# Side-chain swaps in a nanobody against Omp10

The target is Omp10, an outer membrane lipoprotein from Rhizobiaceae.

Target sequence: MKPLIFAALLAGAATLASCNSYDRAPVRPVAQAPQGVEGSWVDANGLVSTFSAGQFATRTTDTNTTMATGTYITQPGGLIEISLYSNISKSASKANCSLVTPRQLNCTSGSGAQFTLNRQG

Starting nanobody (VHH): EVQLVESGGGLVQPGRSLTLSCAASGFISEYGFVGWYRQAPGKQRELVAAILNGKTNYADSVKGRFTISRDNAKNSIYLQMNSLRPEDTALYYCAAAKGFFSSDDFYWGQGTQVTVSS

A model of the two together, with the target as the first chain:
């Protein structure tokens, strides 16, 4: 007789359906990565930068203009290294940012200029 | 560092044309991005026309009526505005950039007022 182990274990393993069964209008799986830098951020010039799954981009919202694209790496202590191609200068560039709060990045460009990004939303 | 000074604004009747000029103090040719922004009372500043490394882009609200141009030899940026409408009333700003993250790489003029009213 093996039914007890089968039933209990399968029911437990089938808890893959745990709590996702219909929490109202769940449309897509949510990202399960830590809530670090991912999301949208606005600078002092009104440009919007997005960080998603290692991908970085900066755009205007008004004229469909992509100002920069690239990648980022997160490191301990809320440190982020951005490697990008600027469509303004047509060259590679870097920036290093620190997550000083969940809503504020303090950044330094490769030229040494300091700037702040604020989380949008 | 570049300094930008707009001129050419004024009061005009609907349907008329106006040309805005933006004189630069530095070599504007070093700036891969140039643009015209506008801000109406109570509204957010919006980019209406831009040149990014030779390619022009326009907001839908002005496409076909506004033309941006740059003249590197005269160190100037222009906005030709045709068929003006009351909703074009705004403070118009010239902008130039050779980077995008730093305020030291993104420059703004003081603005010139355009008022379209009969």
């Amino acid at each position: 007789m093996k039914p007890l182990i089968f039933a209990a274990l399968l029911a437990g393993a089938a808890t893959l359906a745990s709590c996702n069964s219909y929490d109202r209008a769940p449309v897509r799986p949510v990202a399960q990565a830590p809530q670090g830098v991912e999301g949208s951020w606005v600078d002092a010039n009104g440009l919007v930068s997005t960080f998603s799954a290692g991908q970085f981009a900066t755009r205007t919202t008004d004229t469909n203009t992509t100002m920069a694209t690239g990648t980022y790496i997160t490191q301990p202590g809320g440190l982020i290294e951005i490697s990008l191609y600027s469509n303004i200068s047509k060259s590679a560039s870097k920036a290093n940012c620190s997550l000083v709060t969940p809503r504020q990045l303090n950044c330094t460009s490769g030229s040494g200029a300091q700037f702040t990004l604020n989380r949008q939303g | 560092e570049v300094q930008l000074v707009e001129s050419g604004g004024g009061l005009v009747q609907p349907g008329r044309s106006l040309t805005l000029s933006c004189a630069a103090s530095g070599f504007i040719s070093e700036y891969g991005f140039v643009g015209w922004y506008r801000q109406a009372p109570g509204k957010q500043r919006e980019l209406v026309a831009a040149i990014l490394n030779g390619k022009t882009n326009y907001a839908d609200s002005v496409k076909g009526r506004f033309t941006i141009s740059r003249d590197n030899a005269k160190n100037s940026i222009y906005l030709q505005m045709n068929s003006l409408r009351p909703e074009d009333t705004a403070l118009y700003y010239c902008a130039a950039a050779k980077g995008f993250f730093s305020s030291d790489d993104f420059y703004w003029g003081q603005g010139t007022q355009v008022t379209v009213s009969s």

The site spans strands and loops. The target's strands supply nonpolar side chains, including L47, F56, M67, L84 and F115, while its loops present N45, N87, I88 and a threonine-rich stretch from T60 to T66 that contains the acidic D62.

In the starting design, binder F33 in CDR1 rests on target M67 and I88, CDR2 meets the loops, and CDR3 reaches the strands. Both chains are numbered sequentially, without an antibody numbering scheme. All structures and binding outcomes here are computed predictions, not measurements. Each trial is compared with the incumbent, the best design so far.

## Trial 1: N57D/S103A

N57D/S103A, in CDR2 and CDR3, scores above the starting design and becomes the incumbent. Binder N57 only grazes target T63 and T65, whereas D57 hydrogen-bonds to T65, a natural pairing for a carboxylate and a threonine. Binder A103 brushes target F115, where the serine has no lasting contact, and binder L52 gains packing against target M67. Either swap could account for the gain.

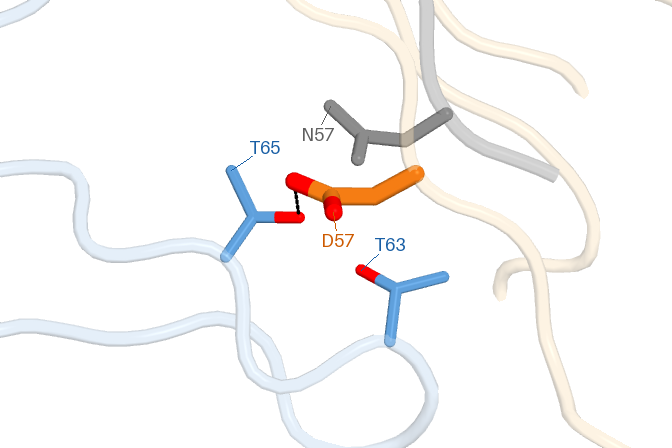
Binder swap N57D near target T63 and T65, with the old side chain gray, the new one orange and target residues blue. Dashes in these pictures mark polar contacts in a single prediction; the text follows the consensus of the predictions, so the two can differ.

## Trial 2: F33Y/D57Q

With F33Y/D57Q, the design scores far below the incumbent. Binder Y33 still lies against target M67 and I88, and binder Q57 keeps a hydrogen bond to target T65 while packing against T63 and T65. Elsewhere, binder framework residue L47 loses its backbone hydrogen bond to target D62, and binder L52 leaves target M67. The added hydroxyl or the longer amide may shift the fit.

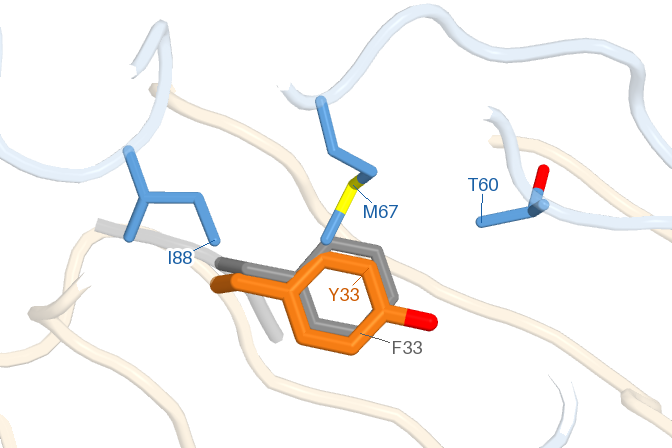
Binder swap F33Y with target T60, M67 and I88.

## Trial 3: Y58E/F106M

The pair Y58E/F106M, in CDR2 and CDR3, scores far below the incumbent. Beforehand, binder Y58 skims target T63 and binder F106 packs against target N45 and L47. The variant cannot be placed reliably on the target, so its contacts are unknown. Losing either ring, or adding an acid near the target's D62 loop, could be responsible.

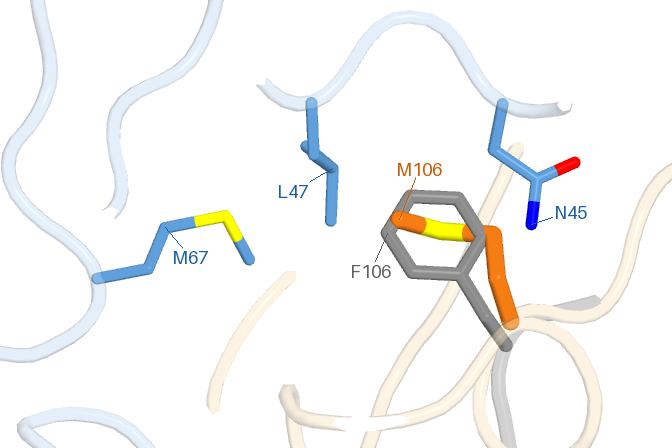
Binder swap F106M beside target N45, L47 and M67.

## Trial 4: G32Q

G32Q in CDR1 scores far below the incumbent. Glycine and glutamine both make only glancing contact with target I88, so the contacts do not explain the drop. The loop may need a backbone shape that glycine adopts more easily.

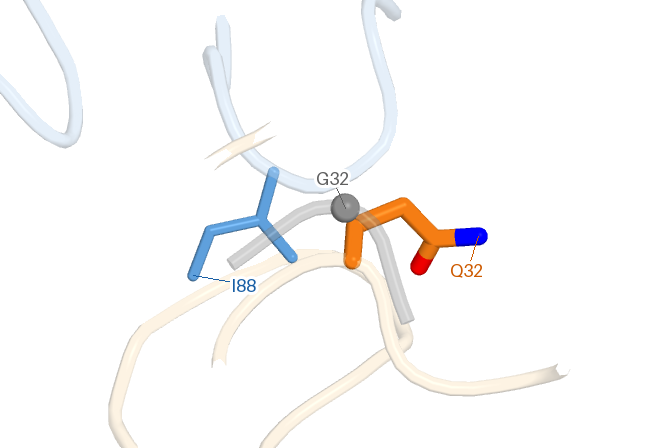
Binder swap G32Q next to target I88.

## Trial 5: F106S

The single swap F106S scores far below the incumbent. It removes the ring that covers target N45 and L47, and no dependable complex is predicted. Serine is probably too small and polar to replace that packing. Position 106 therefore matters on its own, though this does not settle which swap causes the drop in trial 3.

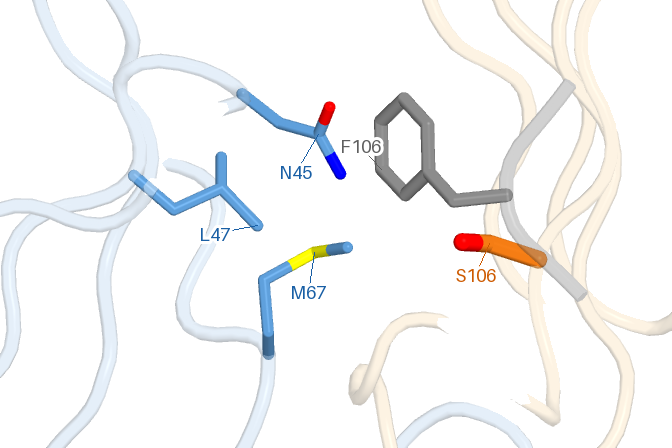
Binder swap F106S with target N45, L47 and M67.

## Trial 6: F33G

F33G puts the design far below the incumbent. Binder F33 spans target M67 and I88, whose nonpolar side chains suit an aromatic face. With glycine, the binder's placement becomes uncertain, plausibly because nothing fills the space the ring leaves.

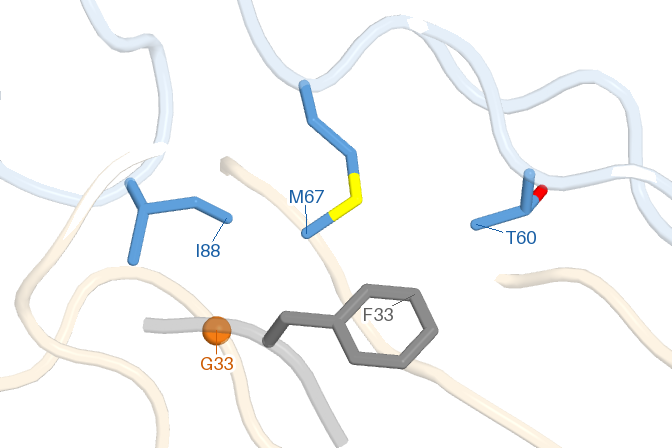
Binder swap F33G near target T60, M67 and I88.

## Trial 7: Y58P

Y58P scores below the incumbent. Proline keeps the tyrosine's faint contact with target T63, but binder L47 stops packing against that threonine and binder L52 parts from target M67. Proline restricts the backbone and lacks an amide hydrogen, so it may distort CDR2 enough to displace these neighbours.

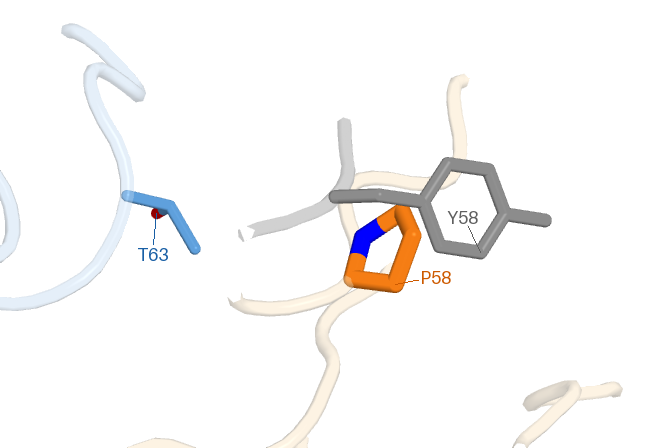
Binder swap Y58P beside target T63.

## Trial 8: F33A/L52E

Combining swaps in CDR1 and CDR2, F33A/L52E scores far below the incumbent. Binder F33 and L52 share target M67 and I88, and the leucine also reaches target T65 and N87. The variant has no trustworthy docked position. Shrinking one side chain and charging the other probably strips the nonpolar cover from this patch, but their effects cannot be separated.

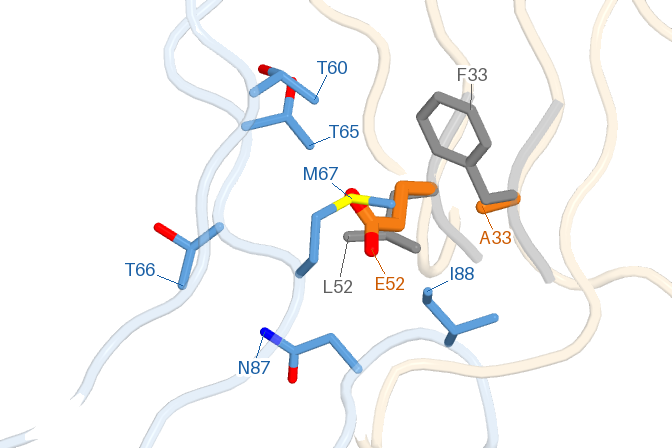
Binder swaps F33A/L52E laid onto the earlier design's pose, with target T60, T65, T66, M67, N87 and I88.

## Trial 9: D57L

The D57L variant scores below the incumbent. Leucine packs against target T65, but its side chain cannot replace the aspartate's hydrogen bond, and binder L52 loses its packing with target T65 and M67. A new hydrogen bond from binder N53 to the backbone of target I88 does not compensate. Target T65 appears to prefer a polar partner here.

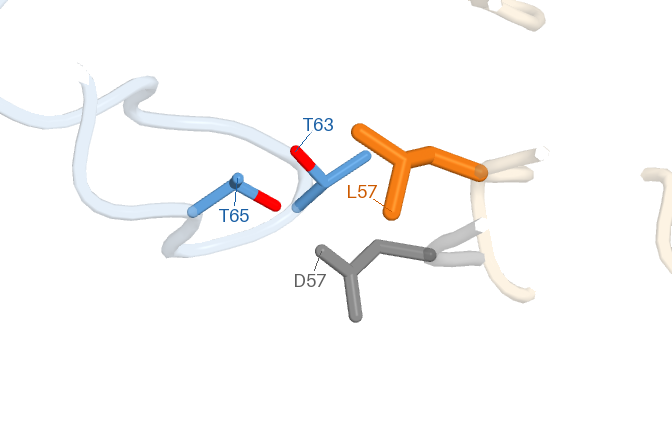
Binder swap D57L with target T63 and T65.

## Trial 10: G32N

G32N scores far below the incumbent. The glycine lightly touches target I88, while the asparagine variant yields no reliable arrangement to inspect. Amides of both lengths now fare poorly, suggesting that this position needs glycine's small size or backbone freedom.

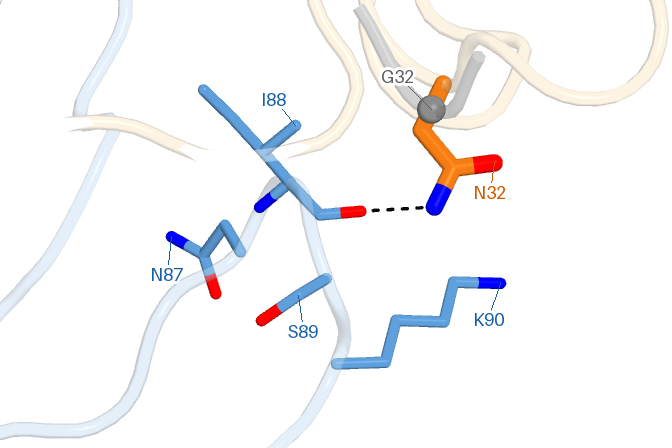
Binder swap G32N near target N87, I88, S89 and K90.

## Trial 11: F33D

With F33D, the score falls far below the incumbent's. The ring that lies on target M67 and I88 is gone, and the prediction no longer settles on a complex. Burying a carboxylate there would be costly, although the glycine result suggests that losing the ring is enough.

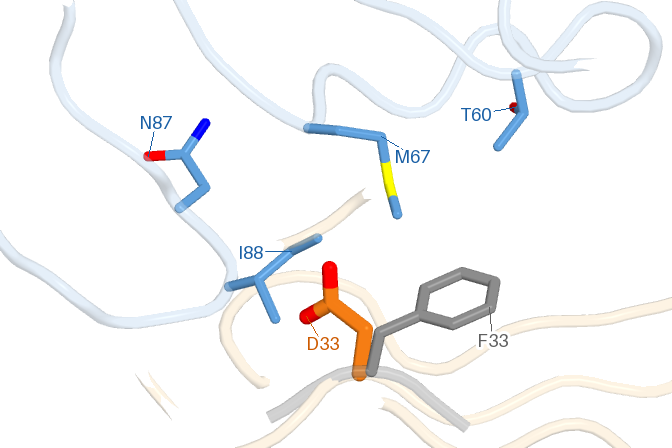
Binder swap F33D laid onto the earlier design's pose, with target T60, M67, N87 and I88.

## Trial 12: F33L/G99H

F33L/G99H, in CDR1 and CDR3, scores far below the incumbent. Leucine retains packing against target M67 and I88, and histidine adds only a graze of target S89 to the glycine's light contact with I88. Binder L47 loses its backbone hydrogen bond to target D62, and binder L52 comes off target T65. Either a poorer fit at 33 or a constrained CDR3 could explain this.

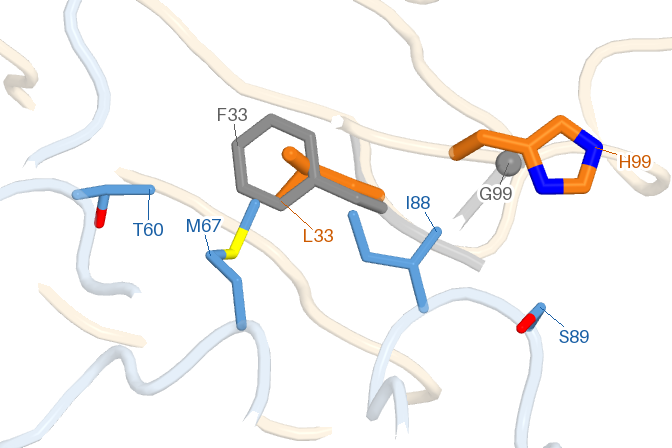
Binder swaps F33L/G99H with target T60, M67, I88 and S89.

## Trial 13: T56A

T56A in CDR2 scores above the incumbent and is carried forward with N57D/S103A. Neither threonine nor alanine makes a consistent contact with the target. The visible difference is in CDR3, where binder F100 gains a backbone hydrogen bond to target N45. The benefit is presumably indirect, since local contacts offer no explanation.

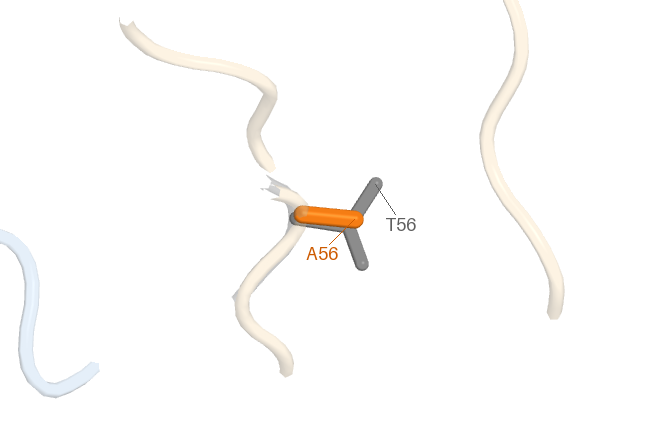
Binder swap T56A, with no target residue close enough to be drawn.

## Trial 14: A59D

A59D in CDR2 scores below the new incumbent. Alanine sits at the edge of contact with target D62 and T63, and aspartate brings a negative charge close to that of D62. Repulsion is the likely cause, though the backbone hydrogen bond between binder F100 and target N45 also disappears.

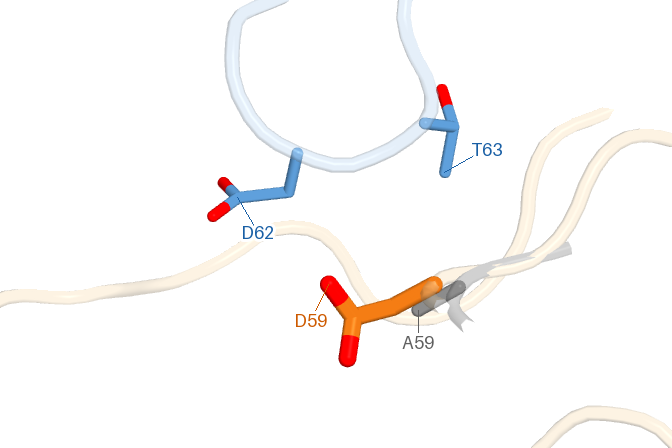
Binder swap A59D beside target D62 and T63.

## Trial 15: A50N

Also in CDR2, A50N scores above the incumbent and is kept. Alanine hardly reaches target T65, whereas asparagine hydrogen-bonds to target T63 and T65 and packs against T63. An amide can both donate and accept hydrogen bonds, which probably suits these threonines. The design improves despite losing the bond between binder F100 and target N45, so that bond seems dispensable.

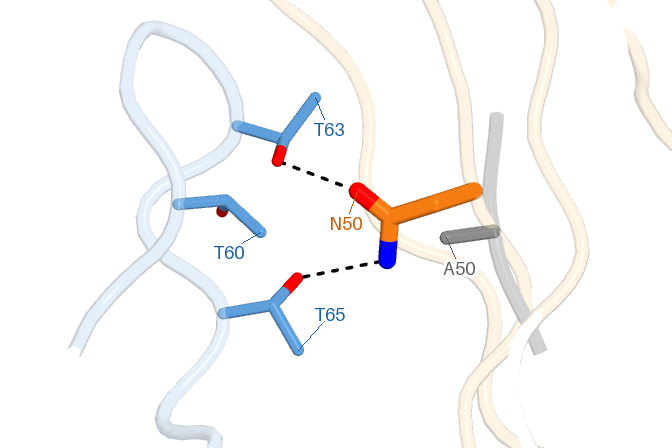
Binder swap A50N with target T60, T63 and T65.

## Trial 16: N50Q

Lengthening the amide with N50Q scores below the incumbent. Glutamine hydrogen-bonds to the same threonines and packs against both, while binder L47 gains packing with target D62 and binder F100 with target L84. However, target T65 loses its packing with binder L52 and its hydrogen bond to binder D57, and binder A59 leaves target D62. The extra methylene seems to push neighbouring CDR2 residues away from the loop.

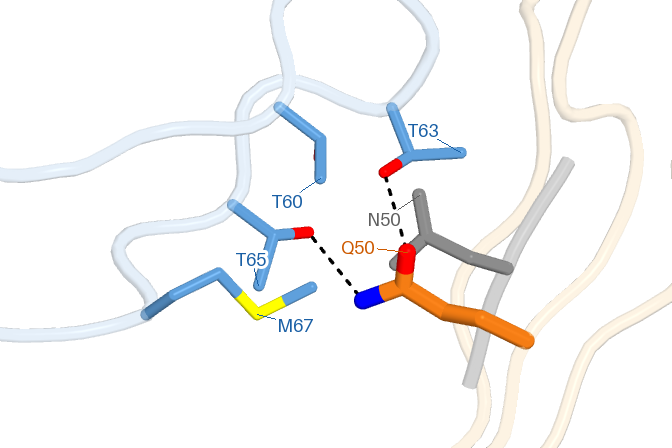
Binder swap N50Q near target T60, T63, T65 and M67.

## The design with A50N/T56A/N57D/S103A

The best design comes from trial 15 and carries A50N/T56A/N57D/S103A. It scores far above the start, and its interface is predicted with confidence.

Final sequence: EVQLVESGGGLVQPGRSLTLSCAASGFISEYGFVGWYRQAPGKQRELVANILNGKADYADSVKGRFTISRDNAKNSIYLQMNSLRPEDTALYYCAAAKGFFSADDFYWGQGTQVTVSS

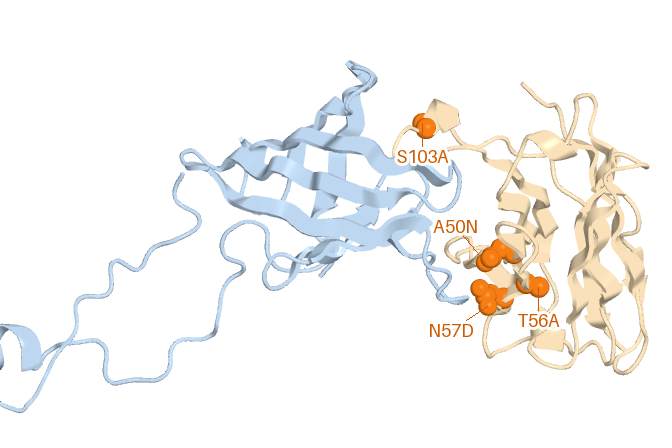
The final complex, with the target pale blue, the binder pale orange and side chains that differ from the start as orange spheres.

## What Omp10 wants from a binder

The predictions favor nonpolar cover for target M67 and I88, supplied by binder F33 and L52, and a phenylalanine at binder 106 against target N45 and L47. Binder F100 lies on target L47, T58 and A68, and binder F101 on target D43, F56, L84, F115 and L117. Binder N53 hydrogen-bonds to the backbone of target N87. These last three binder positions are never swapped, so their importance is inferred from the modelled structure alone.

Opposite target T63 and T65, the predictions favor short hydrogen-bonding side chains: asparagine at binder 50 and aspartate at 57. Alanine is preferred to threonine at binder 56, while the alanine at 103 is never tested alone.

The binder swaps they disfavor are small or polar replacements for F33, serine at 106, amides in place of G32, leucine at 57, proline at 58, and an acid at 59 facing target D62. Length counts as well as chemistry: at binder 50, a longer amide keeps its own hydrogen bonds but appears to cost its neighbours their contacts.